Student: A phenylalanine sits in a cysteine-rich loop of this target, a bacterial 2Fe-2S ferredoxin-type domain-containing protein. The binder is a nanobody, and both chains are numbered sequentially, with no antibody scheme.

The target sequence is MPKVRFLQNGQVKEVEAKEGDSILQIALDAGIPMEHACGGNGFCTTCMCHVKEGMENLSPRNDREENMGVMNDPERLSCQAQVQGDVEVEVIEY

The starting nanobody is QVQLQESGGGLVQAGGSLRLSCAASGFTSSYNSSGWYRQAPGKEREFVAWIFSNGETEYADSVKGRFTISRDNAKNTVYLQMNSLKPEDTAVYYCARADRLGYRAKLYWGQGTQVTVSS

The predicted pose of the binder on its target:
Amino acid sequence: MPKVRFLQNGQVKEVEAKEGDSILQIALDAGIPMEHACGGNGFCTTCMCHVKEGMENLSPRNDREENMGVMNDPERLSCQAQVQGDVEVEVIEY
Amino acid sequence: QVQLQESGGGLVQAGGSLRLSCAASGFTSSYNSSGWYRQAPGKEREFVAWIFSNGETEYADSVKGRFTISRDNAKNTVYLQMNSLKPEDTAVYYCARADRLGYRAKLYWGQGTQVTVSS
Repeated sequence: MPKVRFLQNGQVKEVEAKEGDSILQIALDAGIPMEHACGGNGFCTTCMCHVKEGMENLSPRNDREENMGVMNDPERLSCQAQVQGDVEVEVIEY
Repeated sequence: QVQLQESGGGLVQAGGSLRLSCAASGFTSSYNSSGWYRQAPGKEREFVAWIFSNGETEYADSVKGRFTISRDNAKNTVYLQMNSLKPEDTAVYYCARADRLGYRAKLYWGQGTQVTVSS
């Protein structure tokens, strides 16, 4: 099973995840708070995260991310990025 | 201050049509990504249609082919044309708009307009 490491507030939490789940879904299922004002539809950037390791283990950036201007490393919308292998992400607080 | 004002809701028979409007005021950014959500009694609010700032559109599967989102930038208004309405389309319809505050796209909501589709 893929392992997802969440870096938040100087702390690390590692979660075993189902392949194909979004980073957002994995965080919410594990009780890790992540903002998702649009309901995880990719219409806002409140669920943005920074991928520290394993960008190649996420699904490719999609049209919704492109349409929101989230095209440059290390930025991903956690609601749109599906986990395919081990990854480490930083939770962004604004 | 920013405001979103929905209009055009009402009672309509199945198979009928309605056009919703969402007039925006007080937004100072040229960034304009907006759309519609709906909430039926006892259900969670769900995505209906979205139009991005670049003009690309997205639709929920349940409304594809029946609903059309469009935008008139001169009037700062977004429309939802709803055709072939079904009783399951009955809901409060909310306008939503993302606006950039720096690099973050914050989401704003209208107060909602009721759409009721009778058999």

How do they meet?

Tutor: That phenylalanine, target F43, lies against binder F47, W50 and F52. The binder's CDR2 loop also meets helical target residues R64, N67 and M68, while CDR3 reaches target E35, A37, C38, T45 and Y94. All structures and outcomes here come from predicting and comparing complexes, not from measurement. Each candidate is built on the best design so far, the incumbent, and judged against it.

Student: Binder N54, in CDR2, hydrogen-bonds to target N67. What does N54S do?

Tutor: It is computed to be unfavorable, so the starting design stays. The candidate cannot be placed reliably on the target, which leaves its contacts unknown. Serine may be a poorer partner for N67 because it offers so little side chain.

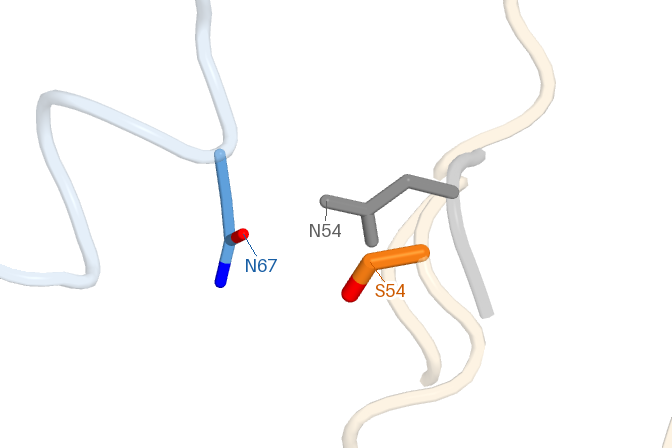
Binder N54S beside target N67, with the old side chain gray, the new one orange and the target blue. Only one of the repeated predictions is pictured each time, with dashes for its possible hydrogen bonds; the discussion ignores those that don't recur across predictions.

Student: In CDR3, binder A98 only grazes target F43. How about A98S?

Tutor: This substitution is computed to be favorable and joins the incumbent. S98 brushes target F43 and M68, while binder Y37 gains packing on target C38, and binder L101 on target M68 and G69. The small hydroxyl may act indirectly, by adjusting how the loop sits.

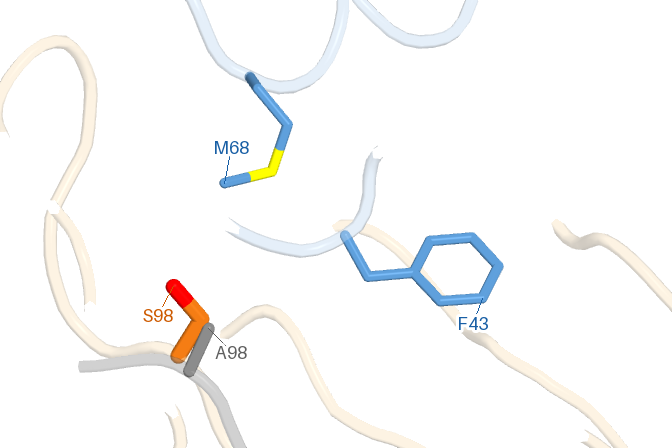
Binder A98S, with target F43 and M68.

Student: Binder R100 lightly touches target M68, and binder L107 rests on target C38 and C44. What if CDR3 takes R100S and L107F together?

Tutor: The pair is computed to be favorable, and both carry forward. S100 meets target T45, and F107 covers target A37 as well as both cysteines. Binder L101 loses target G69, binder G102 its backbone bond with target M68, and binder R104 its salt bridge with target E35. The broader ring may outweigh those losses, but this candidate cannot separate the two substitutions.

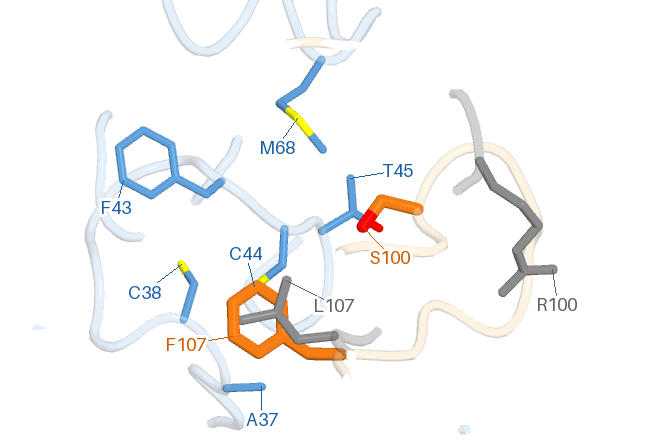
Binder R100S and L107F, with target A37, C38, F43, C44, T45 and M68.

Student: Binder F52 lies against target F43, R64, N67 and M68, near the bond from binder N54 to N67. What comes of F52I with N54F?

Tutor: Together they are computed to be strongly unfavorable, and neither is kept. No trustworthy arrangement of the complex emerges. Removing a central ring and a polar partner at once could undermine CDR2, though the share of each is unknown.

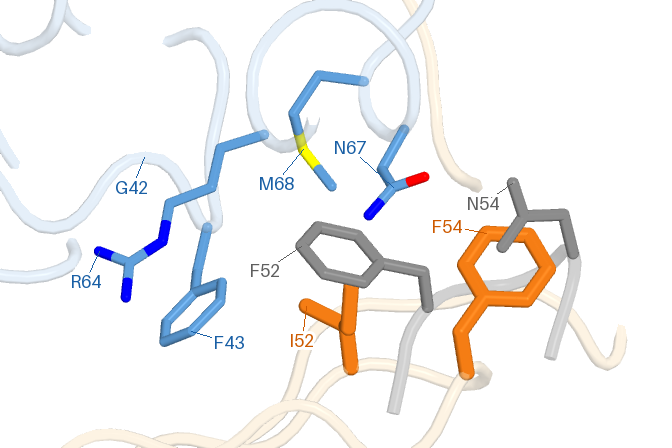
Binder F52I and N54F, with target G42, F43, R64, N67 and M68.

Student: And if that same ring and hydrogen-bonding residue change through F52V and N54I?

Tutor: That candidate is computed to be strongly unfavorable too, and the incumbent stands. V52 just grazes target N67, and I54 finds no lasting contact. Binder E56 and E58 lose packing on target N67 and F43, respectively. Binder A105 gains a backbone bond to target T45 and binder F107 reaches F43, but these apparently cannot replace the lost CDR2 contacts.

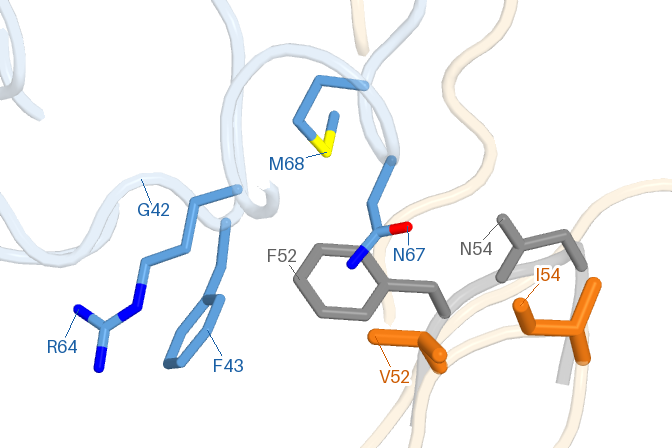
Binder F52V and N54I, with target G42, F43, R64, N67 and M68.

Student: What about N54T alone, at the binder's hydrogen bond to target N67?

Tutor: The effect is computed to be neutral, so N54 remains. Threonine keeps the bond and also packs against N67. Its extra methyl group may explain why it serves where serine does not.

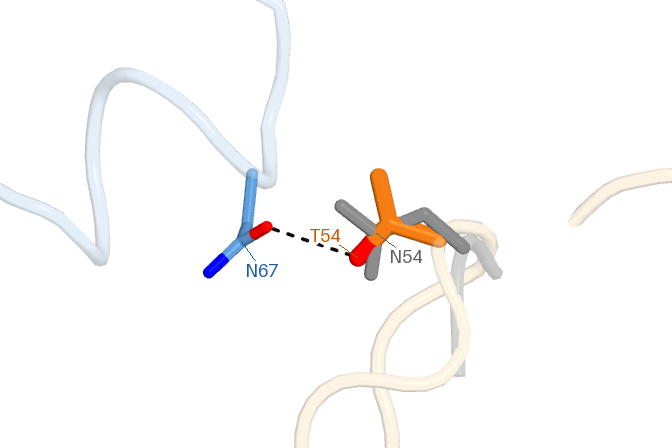
Binder N54T, with target N67.

Student: Binder W50, in CDR2, leans on target F43. How does W50V fare?

Tutor: It is computed to be unfavorable and is dropped. Valine still touches F43, but binder E58 no longer does. A small branched side chain probably encloses the target's ring less fully than tryptophan's broad indole.

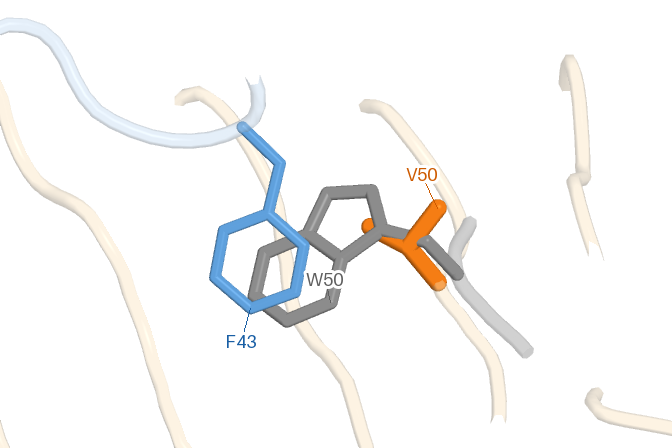
Binder W50V, with target F43.

Student: In CDR3, binder A105 sits against target T45. What happens with A105G?

Tutor: Removing the methyl is computed to be favorable, giving a new incumbent. The backbones of binder G105 and Y103 now hydrogen-bond to T45. Binder G102 regains its backbone bond with target M68, and binder L101 its contact with target G69. Glycine's small size and flexibility plausibly let the main chain settle closer.

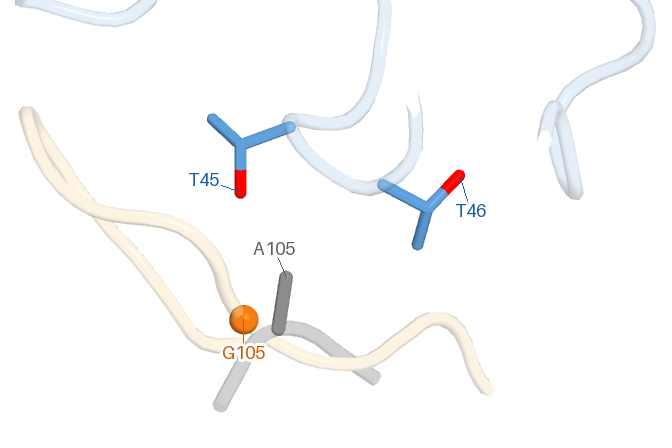
Binder A105G, with target T45 and T46.

Student: Its neighbor, binder K106, has no consistent contact with the target. Does K106I matter?

Tutor: The substitution is computed to be unfavorable, so lysine stays. Isoleucine has no steady partner either. Binder F47 gains target N41, while binder R104 loses target I92. The contacts do not clearly explain the result, though a shift in loop shape is possible.

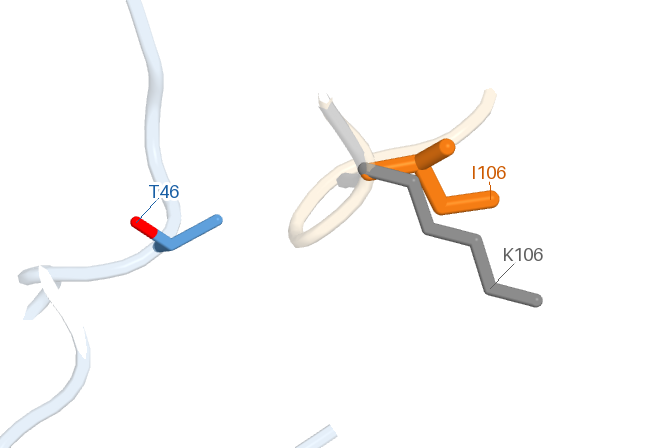
Binder K106I, with target T46.

Student: Binder F107 covers target A37, C38 and C44. What does F107L, a return to the starting residue, show?

Tutor: Going back is computed to be unfavorable, and F107 is retained. Leucine touches the same residues, and binder Y37 even gains a hydrogen bond to target N41. This isolates a preference for phenylalanine, perhaps because a flat ring fits the cysteine loop more closely.

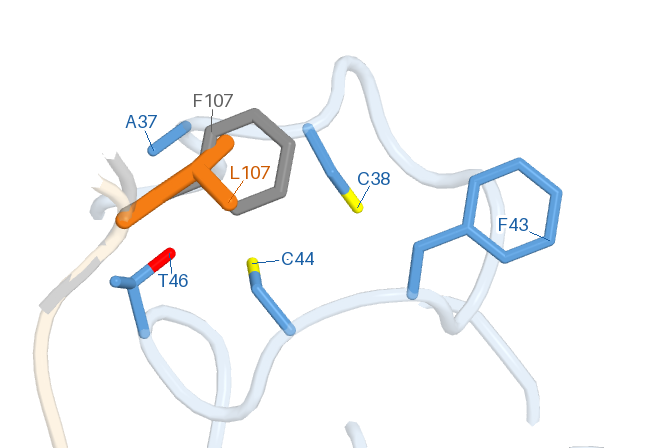
Binder F107L, with target A37, C38, F43, C44 and T46.

Student: Binder S100 now hydrogen-bonds to target T45. What about its reversal, S100R?

Tutor: That one is computed to be neutral, and the incumbent keeps serine. Arginine packs against T45 and bonds to the backbone of target M68 and G69, while binder L101 and G102 lose their hold on that stretch. Binder Y37 and R104 gain bonds to target N41 and T45, respectively. The trade seems even, suggesting that L107F drives the earlier paired gain.

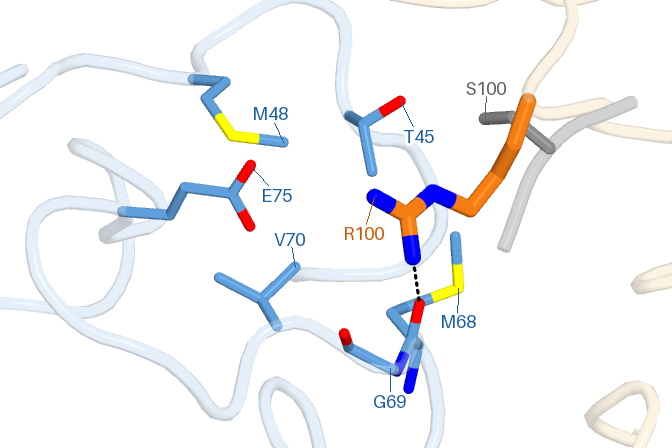
Binder S100R, with target T45, M48, M68, G69, V70 and E75.

Student: In the incumbent, binder S98 rests against target C44. What does S98V bring?

Tutor: Valine is computed to be strongly unfavorable and is discarded. It still meets C44, but binder S100, L101 and R104 lose their respective links to target T45, G69 and E35. New contacts from binder F47 to target N41 and binder G102 to T45 do not compensate. A branched side chain may crowd this spot and displace CDR3.

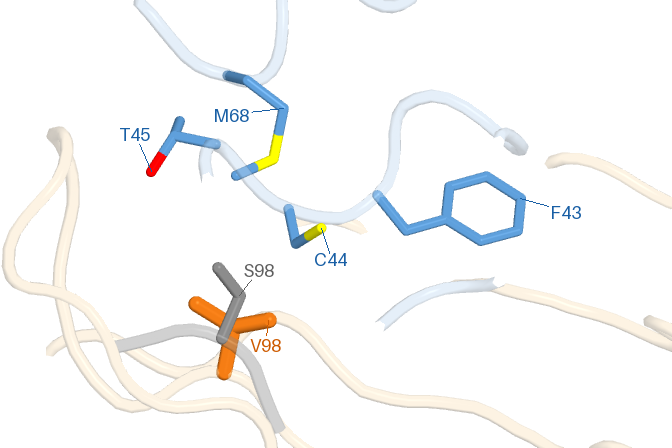
Binder S98V, with target F43, C44, T45 and M68.

Student: Binder L101, in CDR3, lies across target M68 and G69. How does L101T compare?

Tutor: It is computed to make little difference, so leucine stays. Threonine keeps M68 and gives up G69, which suggests that the G69 contact contributes little.

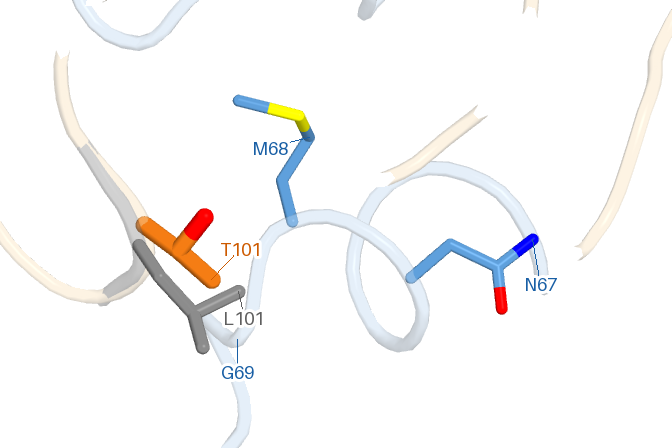
Binder L101T, with target N67, M68 and G69.

Student: Over in CDR1, binder S33 skims target F43 and M68. What is the effect of S33R?

Tutor: This candidate is computed to be strongly unfavorable and is set aside. Arginine packs against M68, but binder L101 loses that residue. Binder E58 also loses packing on target R64, and binder S100 its bond to target T45. The long, charged side chain probably intrudes on space the other loops need.

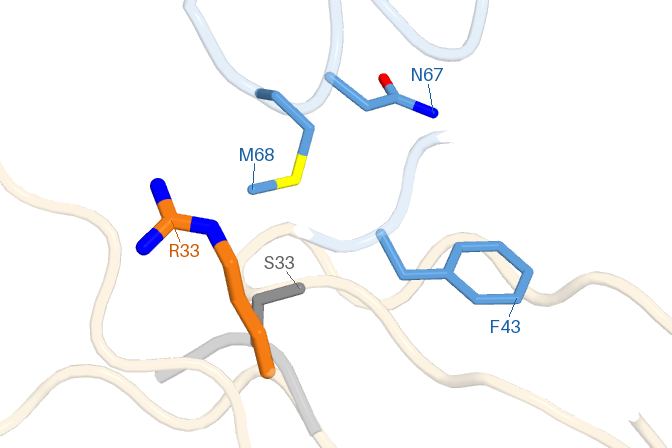
Binder S33R, with target F43, N67 and M68.

Student: Suppose the binder's ring over target A37, C38 and C44 is replaced through F107V?

Tutor: The change is computed to be unfavorable, leaving F107 in place. Like leucine, valine reaches the same residues, and binder Y37 gains its bond to target N41. Both aliphatic replacements fall short, so the extent or shape of the covering surface likely matters.

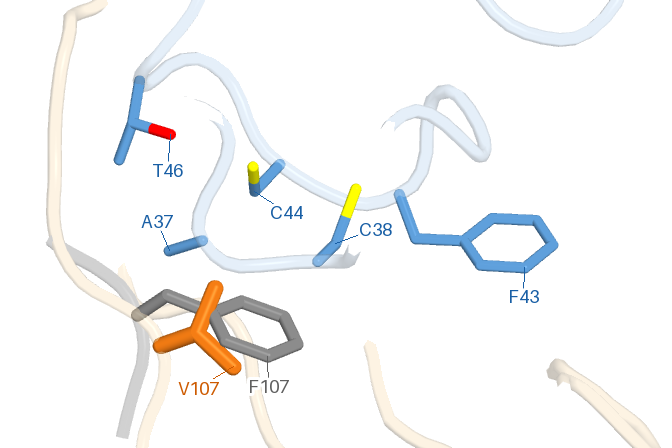
Binder F107V, with target A37, C38, F43, C44 and T46.

Student: And L101I, where the binder's leucine touches target M68 and G69?

Tutor: The isomer is computed to be neutral, and the incumbent is unchanged. Isoleucine holds only M68, with binder Y37 again bonding to target N41. As with threonine, reaching M68 appears to be enough.

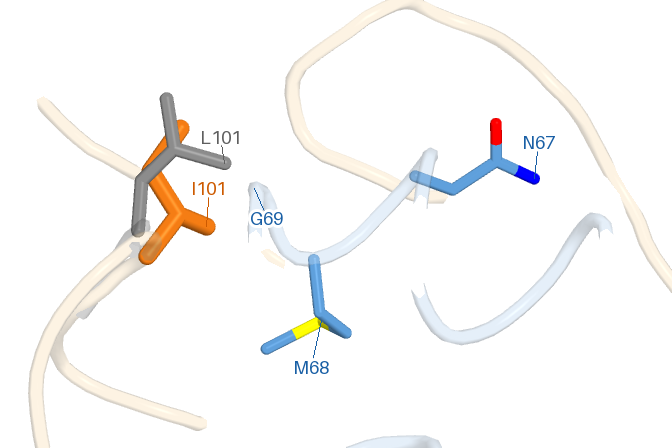
Binder L101I, with target N67, M68 and G69.

Student: Binder R104 forms a salt bridge with target E35, bonds to the backbone of target T46, and packs against target T46, M48, I92 and Y94. Binder S33 grazes target F43 and M68. What do S33N and R104F do together?

Tutor: They are computed to be neutral overall, and neither carries forward. N33 packs against M68, and F104 keeps only Y94. Binder S100 and G105 lose their bonds to target T45, and binder L101 loses target G69. The contacts do not explain why this costs so little; one substitution might offset the other.

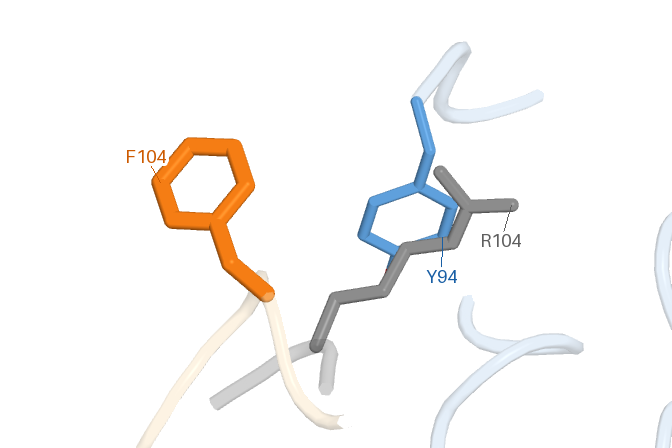
Binder R104F beside target Y94, with the old binder laid onto the new pose.

Student: Binder G105 bonds through its backbone to target T45. What follows from G105K?

Tutor: Lysine is computed to be unfavorable, so glycine stays. K105 touches target Y94 instead, binder S100 loses its bond to T45, and binder L101 leaves target M68 and G69. Together with the alanine comparison, this suggests that a side chain here hinders the loop's close approach.

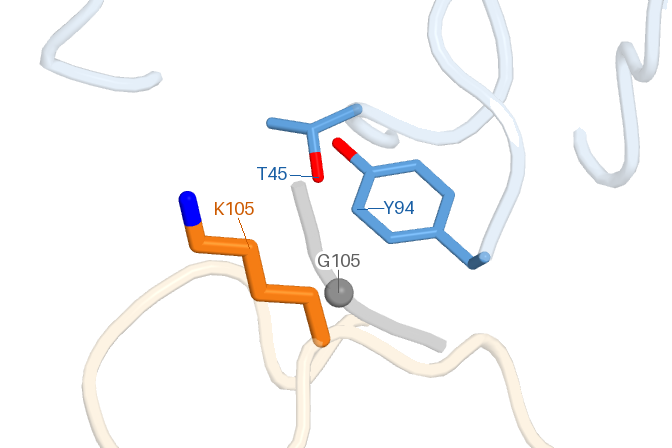
Binder G105K, with target T45 and Y94.

Student: Which design comes out best overall?

Tutor: The one carrying A98S, R100S, A105G and L107F, all in CDR3. It is computed to be far more favorable than the start, although its interface is predicted with only moderate confidence.

Its sequence is QVQLQESGGGLVQAGGSLRLSCAASGFTSSYNSSGWYRQAPGKEREFVAWIFSNGETEYADSVKGRFTISRDNAKNTVYLQMNSLKPEDTAVYYCARSDSLGYRGKFYWGQGTQVTVSS

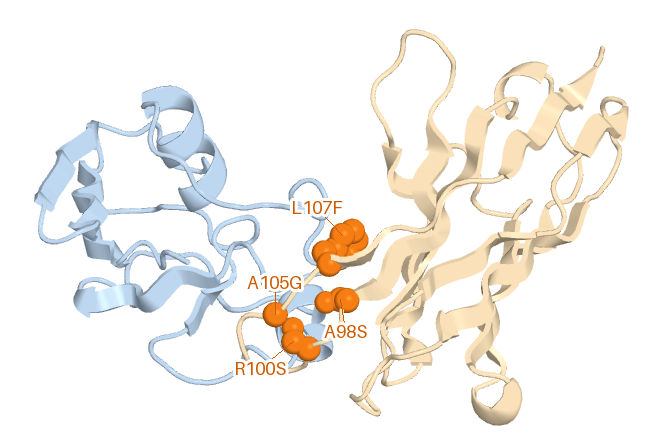
The whole final complex, with the target pale blue, the binder pale orange and the side chains that differ from the start as orange spheres.

Student: So what does this target want from a binder?

Tutor: The predictions favor aromatic cover in two places: binder W50 and probably F52 around target F43, and binder F107 over target A37, C38 and C44. The case for F52 is less direct, since it changes only alongside position 54. At that binder position, they favor asparagine or threonine, hydrogen-bonded to target N67.

Within CDR3, they favor serine at 98 and glycine at 105, with the loop's backbone bonding to target T45 and M68. There is latitude at binder 100, for serine or arginine, and at 101, for leucine, isoleucine or threonine. Binder R104 reaches widely, but is not shown to be essential.

They disfavor trading the binder's interface rings for aliphatic side chains, serine at 54, valine at 98, lysine at 105 and arginine at 33. They also favor lysine over isoleucine at 106, even though neither steadily touches the target.